Student: The binder covers a largely hydrophobic patch on calglandulin from Oxyuranus scutellatus scutellatus, formed by several helices and a loop and edged with glutamates.

The target sequence is: MAATLTPEQITEYKGIFEMFDEEGNGLVKTDDLESLMSLIGINPTKRDLANMAKDVDKDKKGTFNCDGFLVLMGIYHEKSKNQDEELRAAFKVFDKEHKGYIEWDTLKYVLMNAGEPLNEHEAELMMKEADKDGDGTIDYEEFVAMMTGESFKLTQ

The starting design, a 64-residue minibinder, is: SFEEVVKKLLRELRKAVKSGDKEKASKLIAEIEKEFKDESDEESSPFVVVVLRLQLFLFKVLLN

Folding the sequences together gives this model.
Amino acid sequence: MAATLTPEQITEYKGIFEMFDEEGNGLVKTDDLESLMSLIGINPTKRDLANMAKDVDKDKKGTFNCDGFLVLMGIYHEKSKNQDEELRAAFKVFDKEHKGYIEWDTLKYVLMNAGEPLNEHEAELMMKEADKDGDGTIDYEEFVAMMTGESFKLTQ
Amino acid sequence: SFEEVVKKLLRELRKAVKSGDKEKASKLIAEIEKEFKDESDEESSPFVVVVLRLQLFLFKVLLN
Repeated sequence: MAATLTPEQITEYKGIFEMFDEEGNGLVKTDDLESLMSLIGINPTKRDLANMAKDVDKDKKGTFNCDGFLVLMGIYHEKSKNQDEELRAAFKVFDKEHKGYIEWDTLKYVLMNAGEPLNEHEAELMMKEADKDGDGTIDYEEFVAMMTGESFKLTQ
Repeated sequence: SFEEVVKKLLRELRKAVKSGDKEKASKLIAEIEKEFKDESDEESSPFVVVVLRLQLFLFKVLLN
């Protein structure tokens, strides 16, 4: 039931699992889960890691098998895919004409009228900080960067 | 609800930023970020979550 994993992903994750199966018995120590995830390039929060460990080792035997690991990875990717789909869906609400960008005036209006609404001054400050080249638009990559905070490290 | 909790925290964050209380503002930012991490399968729409995150971003910028 790893229906969300591609054959290529399954092959990759099996290979990584086997690297940690030191005894060749099809079992990896649950304490090694963080290292497996790190090798894949995934660094979950301490809370997420604890939940993953609980899910893969429900009987608390201290080990998990490859099938359990693949199920865990399928659940993780489905969750991550759903987040990306949610961000793309949110972008499409702003970009209904499918232009590939959002006008700042549109985003400003939403920020001033939803959530905890910004006042005009606050909205203008956000526009100044986000639209450094002054083109008046936000493409999808800029939108995602604002939402994840990755590129705003560079602007602040 | 998630939405109402975050909106209340953002209101308090705005006040702390305006007053220059950097210690209080930093604590409120951490609380809001915790709420986003702890979000379960609540009924909040993705649109509202996006708006609230962008509003948090602004106040983090203003705090420097």

How do they fit together?

Tutor: Every structure and outcome here is a computed prediction, with nothing measured. The binder's third helix lays F47, V50, L54 and L58 against nonpolar target residues, including V110, L111, M126 and M147, while its Q55 hydrogen-bonds to the target backbone at L111, A114 and E116. From the first helix, R11 and R14 form salt bridges to the acidic edge.

Student: Is the effect of the first trial, L9→K + L62→E, on affinity positive, negative, or null?

Tutor: About null, as predicted, so the start remains the working design. Binder position 9 has no steady target contact either way. On the third helix, E62 keeps the leucine's contact with target L125 but brings a negative charge near target E122. A new salt bridge from binder K18 to that glutamate may offset the repulsion.

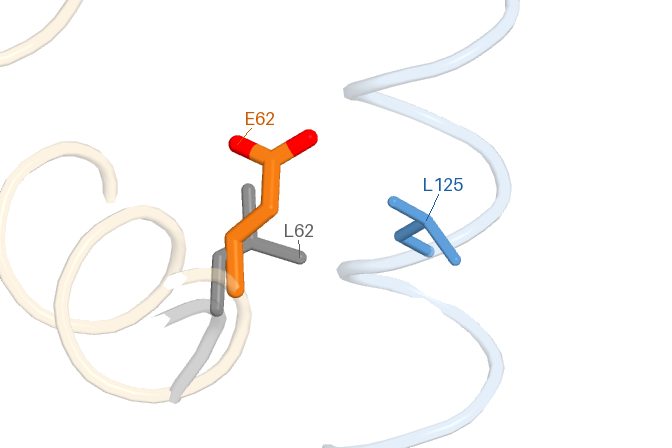
L62→E beside target L125, with the old side chain gray, the new one orange and the target's residues blue. Throughout, dashed lines are the polar contacts of just the one model drawn; the text follows the consensus of the predictions, so the two can differ.

Student: Judge the R11→Y + P46→H + F57→M variant: does binding drop?

Tutor: No, predicted binding holds steady, and the working design stays. Binder Y11 still rests against target E116, without the arginine's salt bridge. H46 grazes target E86, where proline had no steady contact, and M57 trades a faint touch on target M126 for packing against F152. That salt bridge seems dispensable in this combination.

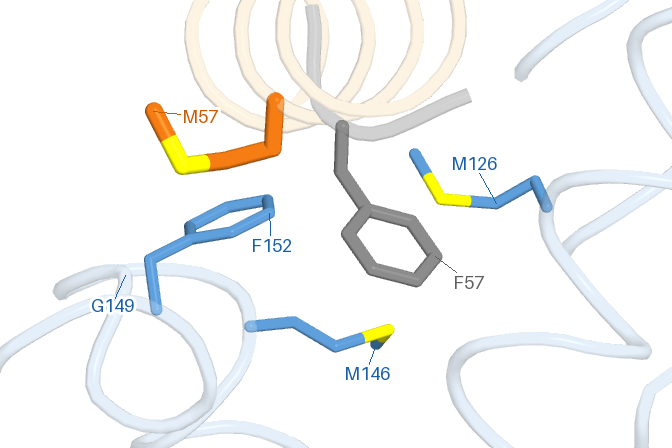
F57→M with target M126, M146, G149 and F152.

Student: How does K7→M + F57→Y bind compared with the working design?

Tutor: It is predicted to bind about equally, so neither replacement is kept. Binder M7 lies against target G115 as the lysine did. Y57 packs against target M126 and M146, more contact than phenylalanine made, yet the pair brings no net gain.

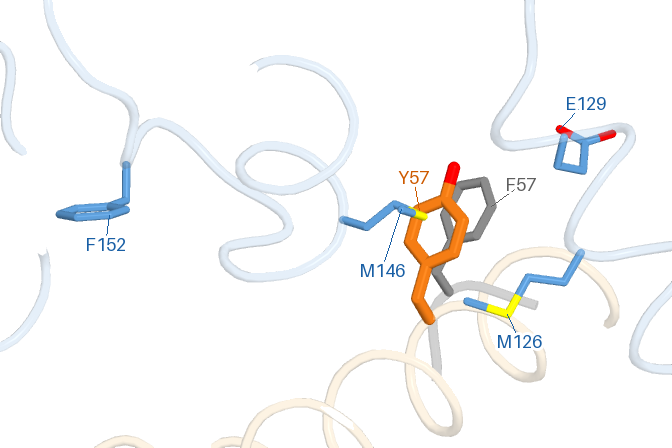
F57→Y with target M126, E129, M146 and F152.

Student: Is the effect of D38→E + L54→V positive, negative, or null?

Tutor: Null in the prediction, and the working design stands. On the binder's second helix, the longer E38 reaches a salt bridge with target R47 that aspartate lacked. In the middle of the third helix, V54 keeps target L111 and M147 but loses M126 and M146. A smaller side chain seems tolerable here, though new contacts elsewhere could mask a cost.

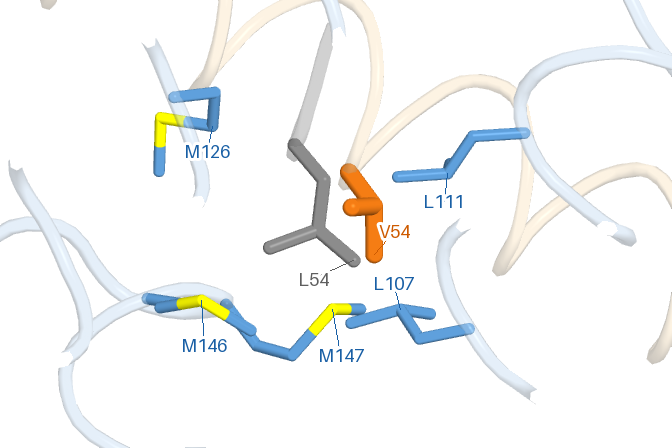
L54→V among target L107, L111, M126, M146 and M147.

Student: Does binding drop with K37→L + L62→I?

Tutor: Yes, it is predicted to drop, and both are discarded. Binder K37, on the second helix, had no steady target contact, and L62 lay against target L125. The variant cannot be placed reliably on the target, so contacts do not explain the loss.

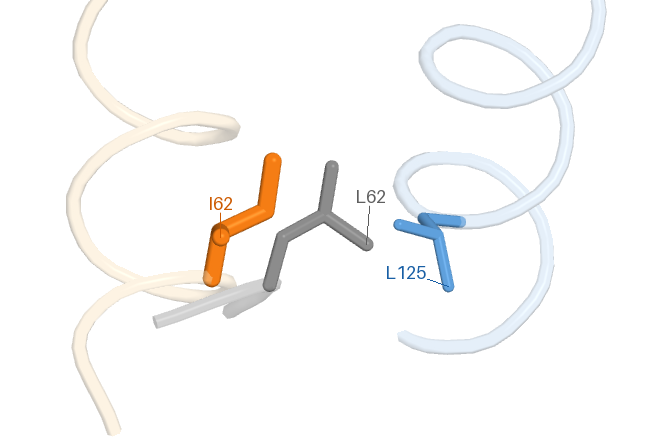
L62→I beside target L125.

Student: Describe how V48→L + F57→Y binds compared with the working design.

Tutor: Slightly more tightly, by prediction, and it becomes the working design. Binder L48 brushes target G115, where valine had no steady contact. Y57 turns a glancing touch on target M126 into packing against M126, A145, M146 and G149. The broader coverage may help, but the same tyrosine brought no gain alongside K7→M, so it cannot take sole credit.

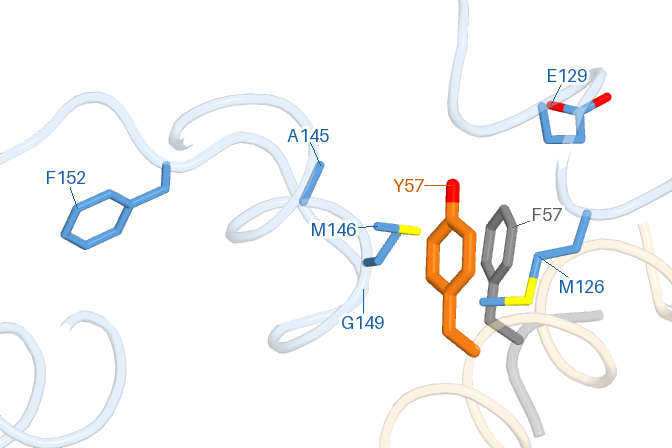
F57→Y with target M126, E129, A145, M146, G149 and F152.

Student: Is the effect of R14→Y + L54→F on affinity positive, negative, or null?

Tutor: Strongly negative in the prediction, so the working design is unchanged. Binder R14 had salt bridges to target E116 and E122 and a hydrogen bond to the P117 backbone. L54 nestled among target F94, L111, M126, F143, M146 and M147. The variant has no trustworthy placement, but tyrosine cannot form those bridges, and phenylalanine may crowd the pocket. Either could be responsible.

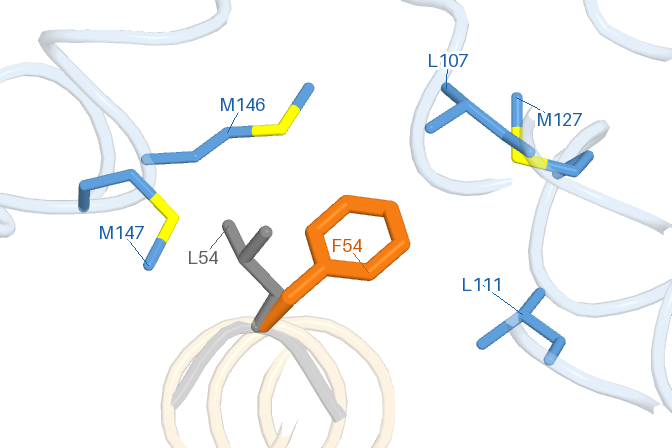
L54→F, with the old binder laid onto the new pose, near target L107, L111, M127, M146 and M147.

Student: Judge L54→F + L62→F: does binding drop?

Tutor: Yes, modelled binding drops, and the pair is set aside. The binder's leucines occupied the hydrophobic pocket and touched target L125, respectively; where the rings would sit is uncertain. Both trials containing F54 fare badly, suggesting that the pocket dislikes a bulky ring, although neither isolates it.

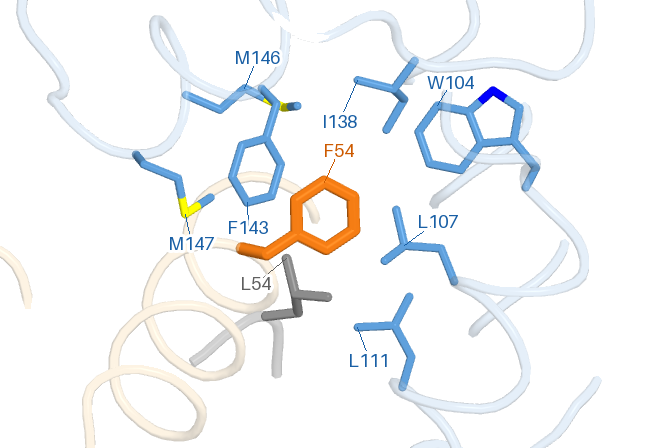
L54→F among target W104, L107, L111, I138, F143, M146 and M147.

Student: How does K7→M + R53→K + L58→A compare with the working design?

Tutor: It is predicted to bind more tightly, and all three are carried forward. Binder M7 and K53 keep their predecessors' contacts with target G115 and M147, respectively. A58 retains target L118 and M126 but gives up E122. Meanwhile, binder Y57 gains target A130 and binder L62 gains target E122. Perhaps the small alanine lets the helix settle better, but its share cannot be separated from the others.

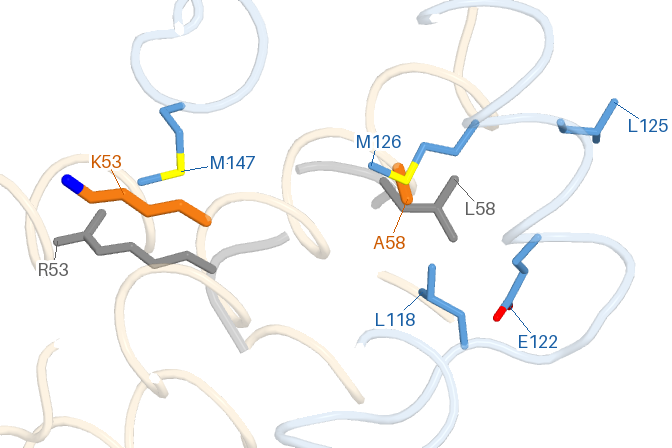
L58→A + R53→K with target L118, E122, L125, M126 and M147.

Student: Is the effect of Y57→M + L62→H positive, negative, or null?

Tutor: Negative for computed affinity, so neither is adopted. Binder Y57 spanned target M126, A130, M146 and F152, whereas methionine keeps only M146. H62 adds target H121 to the leucine's E122 and L125. Lost ring coverage may matter, but M57 was tolerated in an earlier combination, so the histidine or the changed surroundings could also contribute.

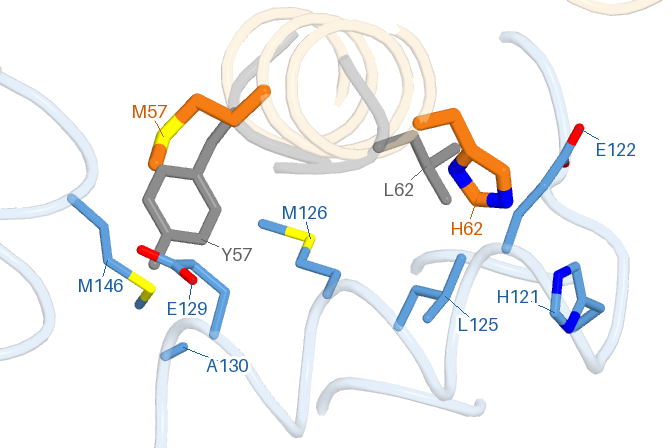
Y57→M + L62→H with target H121, E122, L125, M126, E129, A130 and M146.

Student: Does binding drop with L10→F + R11→N?

Tutor: Probably, though the prediction leaves some doubt, and the working design stays. On the binder's first helix, F10 meets target E116 as leucine did, while N11 loses both the arginine's packing and its salt bridge there. Since Y11 kept the packing and was tolerated, reaching that glutamate may matter more than pairing with its charge.

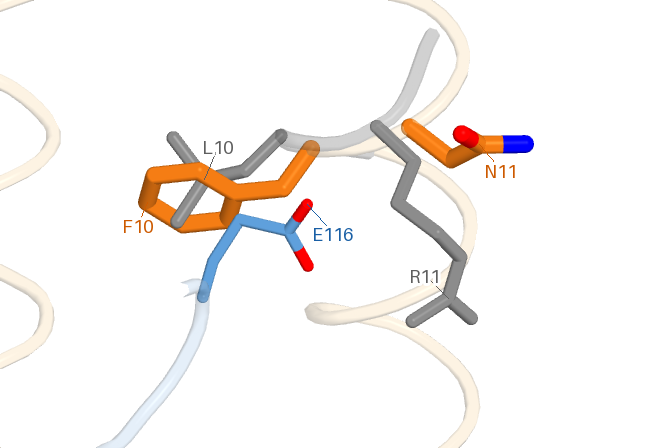
L10→F + R11→N beside target E116.

Student: Describe how V50→T + N64→Q binds relative to the working design.

Tutor: More tightly, as modelled, making it the new working design. Binder T50 sits against target A90 and M147, just as the similarly shaped valine did. At the binder's tail, Q64 exchanges a light touch on target F152 for one on E129. These small differences do not explain the gain.

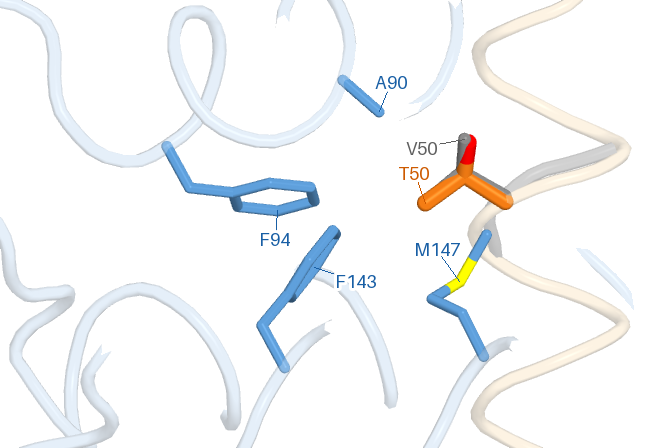
V50→T with target A90, F94, F143 and M147.

Student: Is the effect of R14→V + D41→R positive, negative, or null?

Tutor: The predicted effect is negative, and both are left behind. Binder position 41, in a loop, has no steady target contact before or after. The short, uncharged V14 loses the salt bridges to target E116 and E122 and the hydrogen bond to P117. That is the likelier cause, consistent with the trial containing Y14, though neither changes R14 alone.

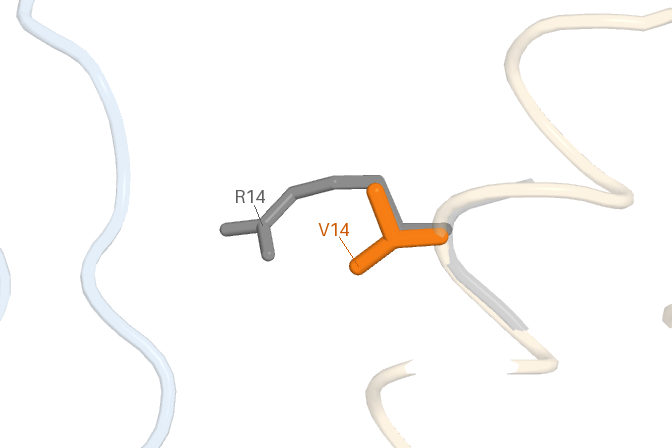
R14→V, with the old binder laid onto the new pose and no target residue close enough to be drawn.

Student: Judge V51→I + L62→Q: does binding drop?

Tutor: No, it is expected to hold steady, so the working design is retained. Binder I51 extends beyond the valine's contact with target A114 to reach F94, V110 and L111. Q62 keeps the leucine's contacts with target E122 and L125. Extra contact again brings no net gain, and position 62 seems able to accept some polar side chains.

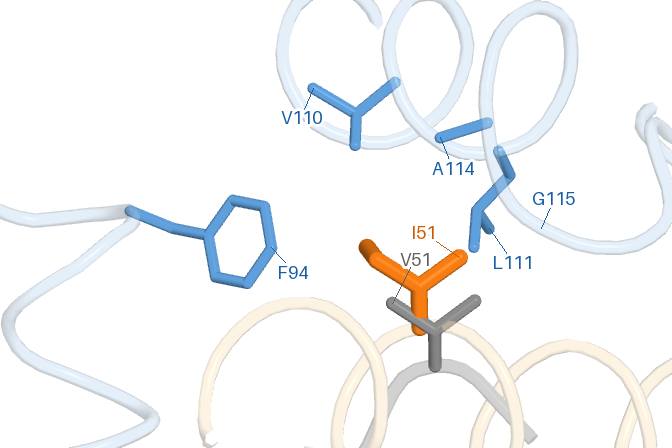
V51→I with target F94, V110, L111, A114 and G115.

Student: Which design is best overall?

Tutor: The one carrying K7→M + V48→L + V50→T + R53→K + F57→Y + L58→A + N64→Q. Its predicted binding is far better than the start's, with moderate confidence in the modelled interface.

Its sequence is: SFEEVVMKLLRELRKAVKSGDKEKASKLIAEIEKEFKDESDEESSPFLVTVLKLQLYAFKVLLQ

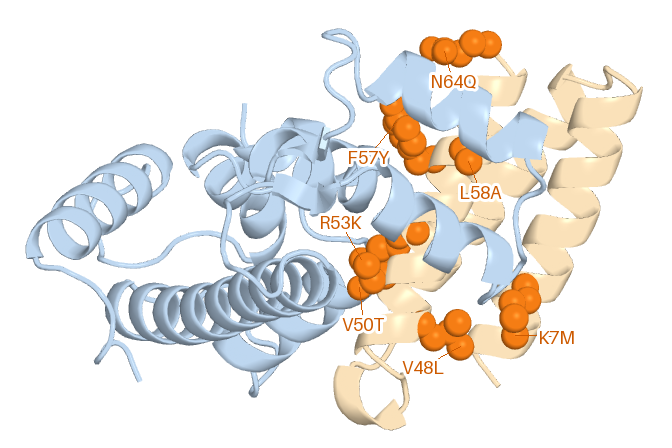
The whole final complex, with the target pale blue, the binder pale orange and side chains that differ from the start as orange spheres.

Student: What does this target want from a binder?

Tutor: The predictions favor a mostly nonpolar helix face along the hydrophobic patch: binder F47 against target V93 and V110, an aliphatic side chain such as leucine at 54 in the methionine-rich pocket, and tyrosine at 57 across target M126, A130 and M146. Polar anchors complete the interface, with binder Q55 bonding to the backbone in and beside the target's loop, R14 pairing with target E116 and E122, and a side chain at 11 long enough to reach target E116.

The favored combination also has small residues at binder positions 50 and 58, threonine and alanine, though each arrived with other replacements. The predictions argue against phenylalanine at 54 and against giving up R14. At 62, glutamate and glutamine appear tolerated, while isoleucine, phenylalanine and histidine occur only in combinations predicted to bind more weakly. Added contact alone is no dependable guide to a better design.